Fitting a minibinder to an HD domain-containing protein

The starting design is a 70-residue, three-helix minibinder modelled against an HD domain-containing protein from the Patescibacteria group.

Target sequence: MEDFLKEVRKLAYGEIEKTKIPARMQVDFTTEIGKKLAKKLGANIDIVEAGTLLMDCMVGQAVNENRQKEHVQMGLEKTNELLEKSSLSEEEKENIRHCVLEHHGVEKFYSTESEICCNADCYKFISIEGFIITTRYTREMPFGDLIKLLKNKLEKKWNAISLDIVKKELTPQHQALLEVLKGLKG

Starting design: MSASEAFDEAFDRYLEEALDILDDDDDDSSESKIEKIVEALTRLMKLIASNSSDDGDDDDSRFFRAAEFL

Binder helices 1 and 2 lay hydrophobic side chains over target Ile128, Ile132, Phe143 and Val180, while binder Asp8 and Asp12 pair with target arginines. A loop leads to helix 3, which reaches toward target Ile21, Leu149 and Lys153.

All structures and outcomes here are computed predictions, not laboratory measurements. Below, mutated residues belong to the binder and their contact partners to the target. Each design is compared with the parent, the best design so far, and only an improvement replaces it.

Ile48 touches target Thr135, Arg139 and Phe143, Asp58 has no steady partner, and the terminal Leu70 rests on Pro22, Asp56 and Val59. Is Ile48→Tyr with Asp58→Leu and Leu70→Arg a downgrade?

Prediction: Yes, a downgrade. Arg70 forms a salt bridge with target Asp56 but sits near Lys124, where repulsion may offset it. The other mutations could also be responsible.

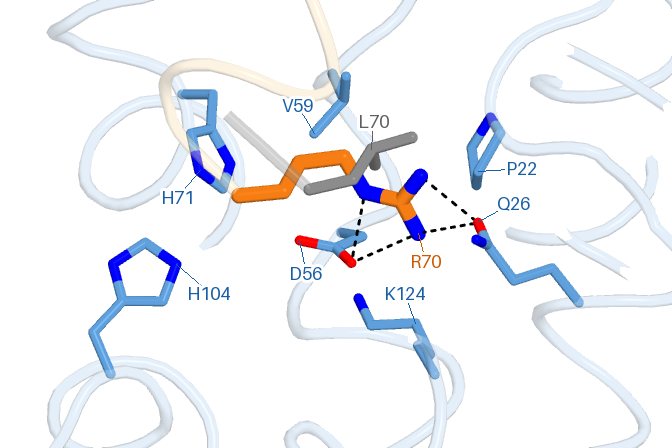
Leu70→Arg, with the old side chain gray, the new one orange, and target residues including Asp56 and Lys124 blue. Only one of the repeated predictions is pictured each time, with dashes for its possible hydrogen bonds; the text goes by what most predictions agree on, which may be fewer bonds.

Loop residue Gly56 has no steady contact, and Asp60 in helix 3 grazes target Glu140. What's the verdict on Gly56→Pro with Asp60→Ala?

Prediction: Favourable, with better modelled binding, so this becomes the parent. Pro56 lies against target Met141 and Pro142, and binder Ser53 gains a backbone-to-backbone hydrogen bond with Glu140. Proline may steady the loop while alanine removes a repelling charge.

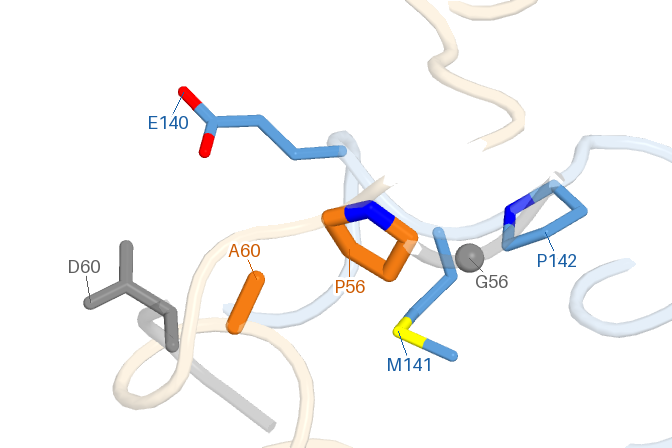
Gly56→Pro and Asp60→Ala by target Glu140, Met141 and Pro142, with the old binder overlaid on the new pose.

Ile48 and Ser52 both touch target Phe143, while Phe64 nestles among Met141, Asp145, Leu146 and Leu149. If we make Ile48→Gly, Ser52→Met and Phe64→His, do we lose affinity?

Prediction: Yes, expected affinity falls sharply. No reliable pose emerges, so we can only infer that hydrophobic packing suffers and glycine loosens helix 2.

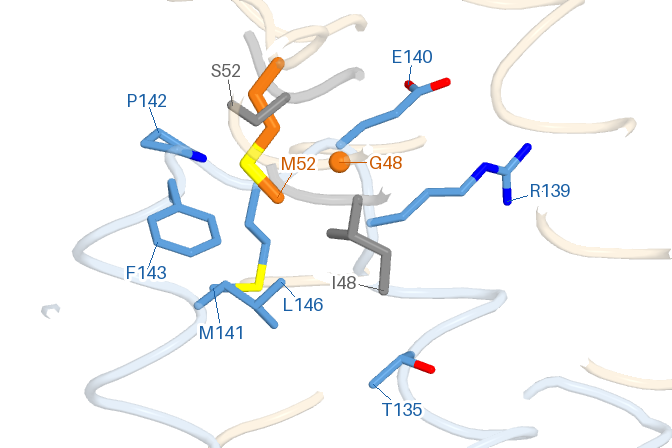
Ser52→Met and Ile48→Gly near target Thr135, Arg139 and Phe143.

Ile34 touches target Pro172 and Ala176, Asp57 sits near the like-charged Glu140, and Leu70 meets Asp56, Val59 and Phe125. Should Ile34→Val, Asp57→Ser and Leu70→Gln count as a downgrade?

Prediction: No, an upgrade, and all three carry forward. Val34 adds target Gln175, Ser57 hydrogen-bonds to Glu140, and Gln70 bonds to Gln26 and Asp56. Neutral polar groups plausibly suit these last two charged surroundings.

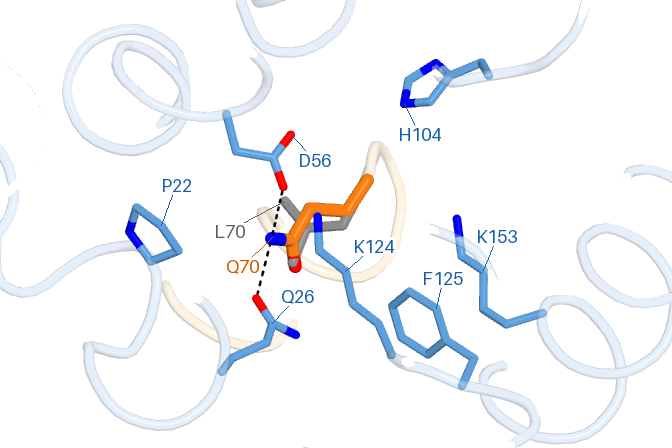
Leu70→Gln among target Gln26, Asp56, His104 and Phe125.

Phe7 leans on target Arg139, Phe63 on Lys20, Ile21, Ala23 and Tyr137, and Ala67 on Phe125 and Leu149. What's the verdict on Phe7→Met, Phe63→His and Ala67→Ile?

Prediction: Favourable. Computed binding improves, giving a new parent. Met7 and Ile67 keep the same partners, His63 keeps Ala23 and Tyr137, and binder Asp8 regains a salt bridge to target Arg139. Isoleucine may fill its hydrophobic site better, though its effect is not isolated.

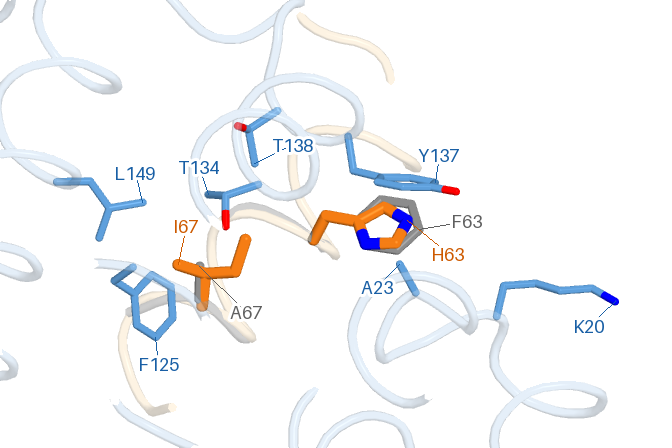
Phe63→His and Ala67→Ile near target Ala23, Phe125, Tyr137 and Leu149.

In helix 2, Ser32 has no steady partner, Val38 touches target Ala176, Glu179 and Val180, and Ala49 meets Phe143. Do Ser32→Glu, Val38→Ile and Ala49→Glu cost affinity?

Prediction: No, modelled affinity is kept, and the parent stays. None of the three gains or loses a partner, which suggests room for variation.

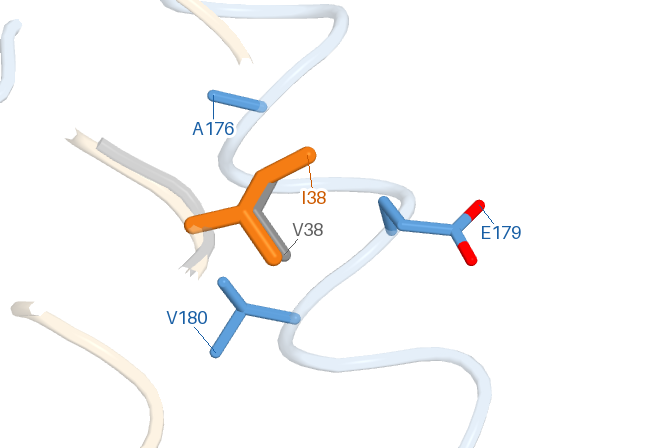
Val38→Ile beside target Ala176, Glu179 and Val180.

Leu22 touches target Ile128 and Gln173, Ser57 bonds to Glu140, and Phe69 lies on Gln68 and Lys69. Is Leu22→Trp with Ser57→Arg and Phe69→Arg a step down?

Prediction: No, essentially a lateral move. Trp22 trades Ile128 for Pro172. Arg57 pairs with Glu140, but the new arginines approach target Arg139 and Lys69, so attraction and repulsion may cancel.

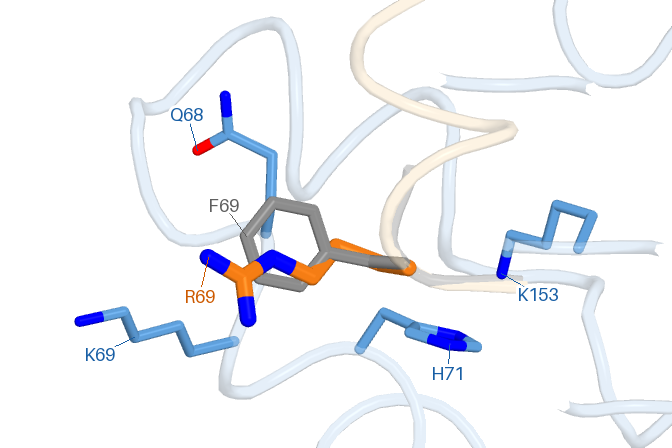
Phe69→Arg near target Gln68, Lys69 and His71.

Ala18 brushes target Ile128 and Ile132, Ser53 holds its backbone bond to Glu140, and Arg65 touches Val63. How do Ala18→Tyr, Ser53→Trp and Arg65→Glu fare?

Prediction: Unfavourably, with weaker computed binding. Tyr18 bonds to target Gln173, but Trp53 loses the loop's backbone bond, and binder Leu22 and Val34 shed contacts. Those losses may outweigh the gain.

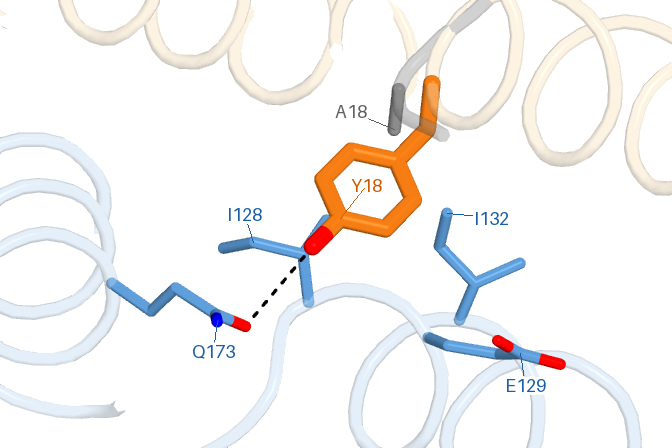
Ala18→Tyr near target Ile128, Glu129 and Gln173.

Phe11 in helix 1 rests on target Thr135, Arg136 and Arg139, and Ser52 on Phe143. If we make Phe11→His and Ser52→Ala, do we lose affinity?

Prediction: No, expected affinity holds. His11 keeps those partners and hydrogen-bonds to Thr135 and the Arg136 backbone, so a polar ring seems an adequate substitute.

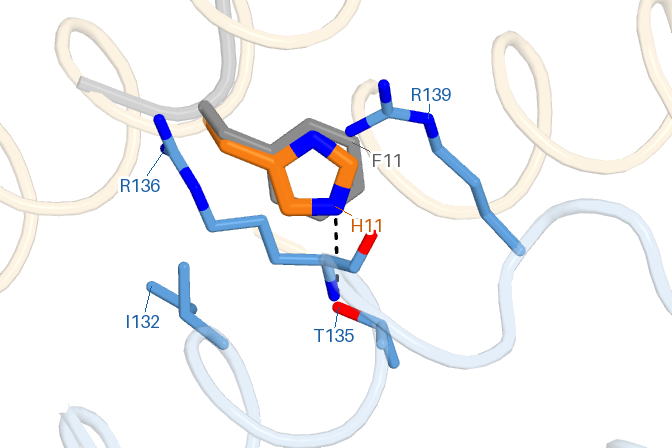
Phe11→His among target Thr135, Arg136 and Arg139.

Ser30 grazes target Pro172, Val34 touches Pro172, Gln175 and Ala176, and His63 meets Ala23 and Tyr137. Are Ser30→Val, Val34→Gln and His63→Phe a downgrade?

Prediction: No, a sideways move. Gln34 bonds to target Gln175, and Phe63 recovers Lys20 and Ile21. This hints that histidine was not essential to the earlier gain.

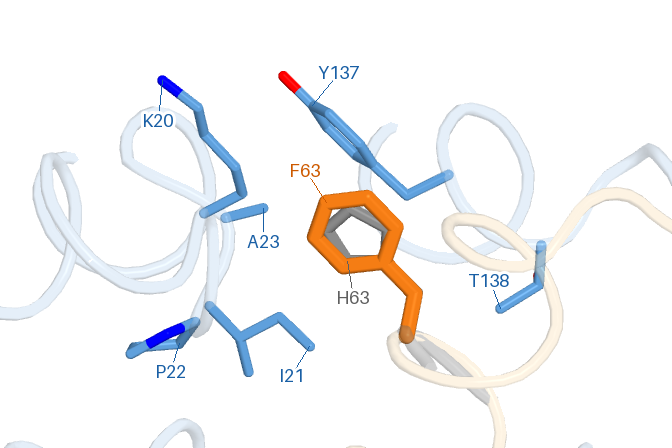
His63→Phe near target Lys20, Ile21, Ala23 and Tyr137.

Leu15 touches target Glu129 and Ile132, Ser53 bonds to Glu140, and Glu68 lies on Leu149. What's the verdict on Leu15→Phe, Ser53→His and Glu68→Trp?

Prediction: Unfavourable, as modelled binding weakens. Phe15 adds target Ile133 and Trp68 adds Lys148 and Asn152, but binder positions 53 and 57 lose their backbone bonds to Glu140. Extra packing apparently cannot compensate.

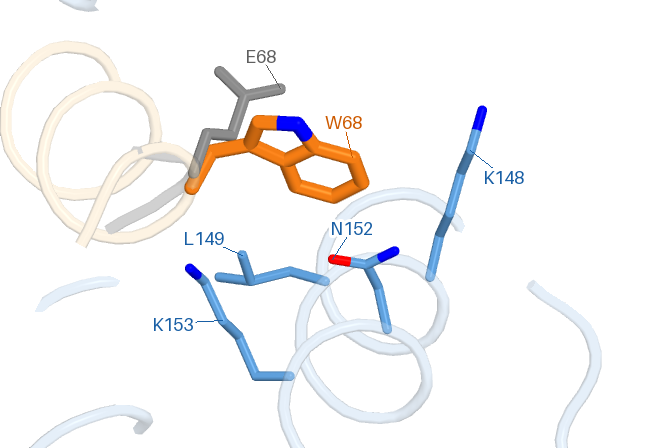
Glu68→Trp beside target Lys148, Leu149 and Asn152.

Met7 leans on target Arg139, while Ser53 and Ser57 both bond to Glu140. Do we lose affinity with Met7→Tyr, Ser53→Ile and Ser57→His?

Prediction: Yes, computed affinity falls. Tyr7 bonds to target Thr135 and His57 to the Glu140 backbone. However, position 53 loses its bond and binder Asp8 its salt bridge to Arg136, either of which may matter.

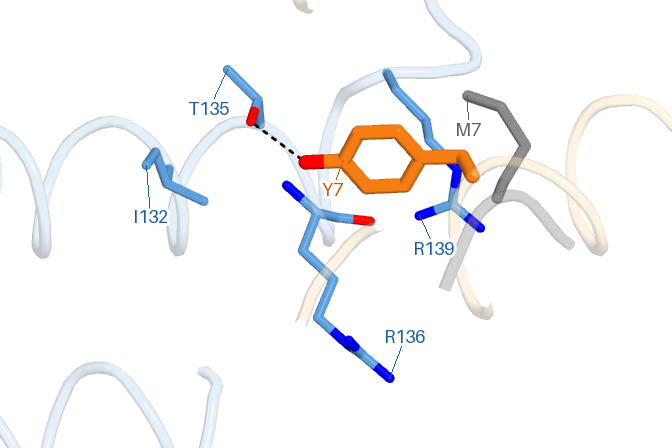
Met7→Tyr near target Thr135, Arg136 and Arg139.

Phe11 lies against target Arg136 and Arg139, Met45 against Phe131, Phe143 and Leu184, and Phe64 against Met141, Asp145 and Leu149. Is Phe11→Arg with Met45→Pro and Phe64→Lys a downgrade?

Prediction: Yes, a large one. Arg11 approaches the like-charged Arg139, Pro45 keeps only Leu184, and Lys64 pairs with Asp145 but leaves Leu149. Repulsion, lost packing and a proline within helix 2 could all contribute.

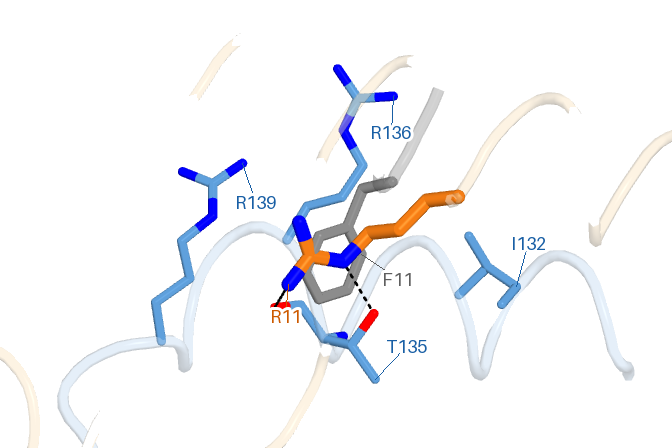
Phe11→Arg among target Ile132, Arg136 and Arg139.

Tyr14 and Asp54 only skim target Ile132 and Pro142, respectively, while Glu68 touches Leu149. What should we make of Tyr14→Asn, Asp54→Tyr and Glu68→Asn?

Prediction: Unfavourable, with weaker binding expected. The shorter Asn68 keeps a backbone bond to target Lys153 but loses Leu149. Such modest contact changes do not clearly explain the result.

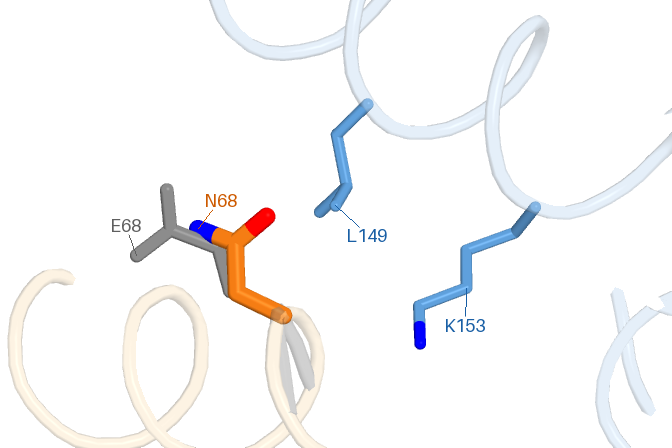
Glu68→Asn beside target Leu149 and Lys153.

Phe11 rests on the target's arginine pair, Leu22 on Ile128 and Gln173, and Arg65 on Val63. Do Phe11→Glu, Leu22→Lys and Arg65→Glu cost affinity?

Prediction: Yes, modelled affinity drops. Glu11 forms salt bridges with both Arg136 and Arg139, but binder Leu41 loses Ile128 and Glu68 its bond to Lys153. Charge pairing may not repay the cost of stripping water from charged groups.

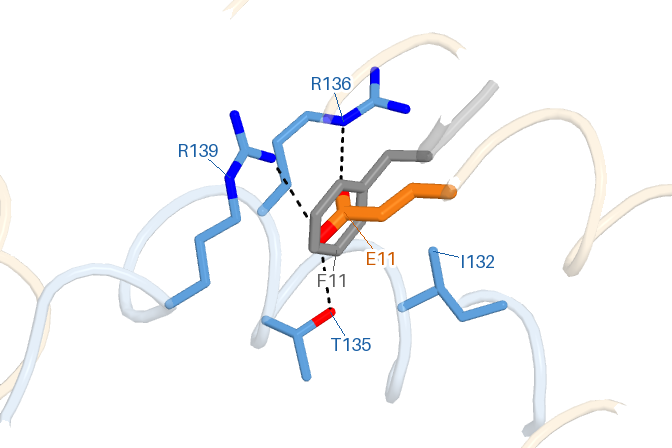
Phe11→Glu among target Thr135, Arg136 and Arg139.

Ala49 touches target Phe143, and Asn51 has no steady partner. Is Ala49→Lys with Asn51→Ser a step down?

Prediction: No, it is about level. Lys49 keeps Phe143, and Ser51 bonds to the backbone of target Arg139. Position 49 seems to accept either charge.

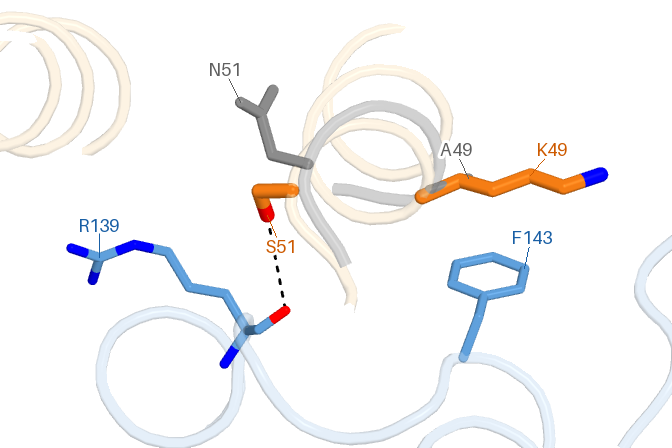
Ala49→Lys and Asn51→Ser near target Arg139 and Phe143.

Ser52 touches target Phe143, Ala60 skims the stretch around Glu140, and Phe69 covers Gln68 and Lys69. What's the verdict on Ser52→Ala, Ala60→Ser and Phe69→Gly?

Prediction: Neutral, with computed binding essentially unchanged. Gly69 loses the ring's packing but keeps a backbone bond to target His71. The ring may be dispensable, or Ser60's new bonds to the Tyr137 and Glu140 backbones may compensate.

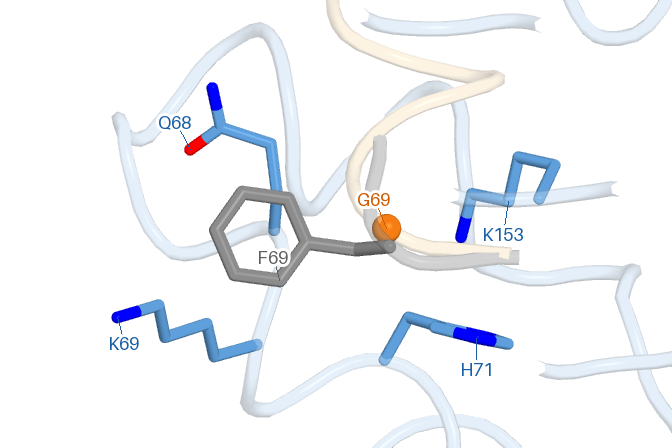
Phe69→Gly near target Gln68, Lys69 and His71.

Met7 touches target Arg139, Ala49 meets Phe143, and Ser53 bonds to Glu140. If we make Met7→Glu, Ala49→Leu and Ser53→Trp, do we lose affinity?

Prediction: Yes, expected affinity falls. Glu7 gains a salt bridge to Arg139, but Trp53 rests on Glu140 without the backbone bond, again suggesting that bulk disturbs this loop.

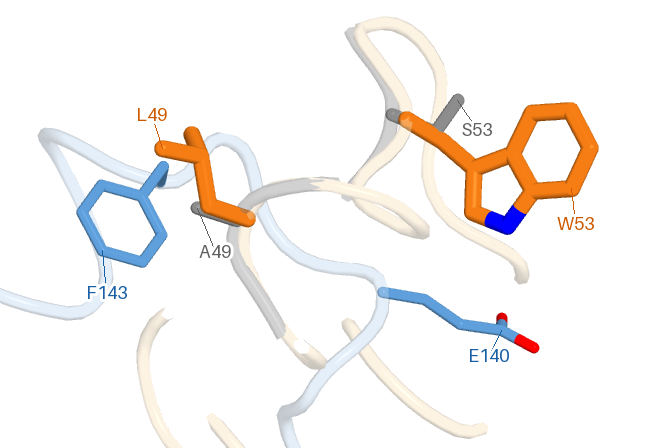
Ser53→Trp and Ala49→Leu near target Glu140 and Phe143.

The best design, predicted to be far better than the start and with a confidently modelled interface, carries Phe7→Met, Ile34→Val, Gly56→Pro, Asp57→Ser, Asp60→Ala, Phe63→His, Ala67→Ile and Leu70→Gln.

Final design: MSASEAMDEAFDRYLEEALDILDDDDDDSSESKVEKIVEALTRLMKLIASNSSDDPSDDASRHFRAIEFQ

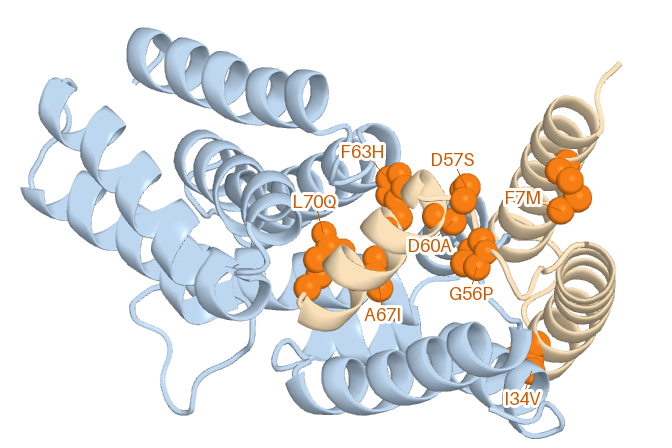
The final complex, with the target pale blue, the binder pale orange and side chains that differ from the start as orange spheres.

Because mutations came in groups, lessons about single positions remain inferences. The predictions favour a hydrophobic binder face, with Leu15, Leu41, Met45 and Ile48 covering the target surface from Ile128 to Phe143, and Phe64 and Ile67 around target Leu149. Beside target Arg136 and Arg139, they favour an uncharged ring at binder position 11, flanked by Asp8 and Asp12. Along target Glu140 to Pro142, they favour compact, neutral binder residues: Ser53, Pro56, Ser57 and Ala60. At the binder's tip, they favour keeping Glu68 and placing a neutral amide at 70.

Binder positions 49, 63 and 69 look tolerant. The predictions argue against bulk at 53, charge at 11, polar replacements for Phe64, and glycine or proline in the contact face of helix 2.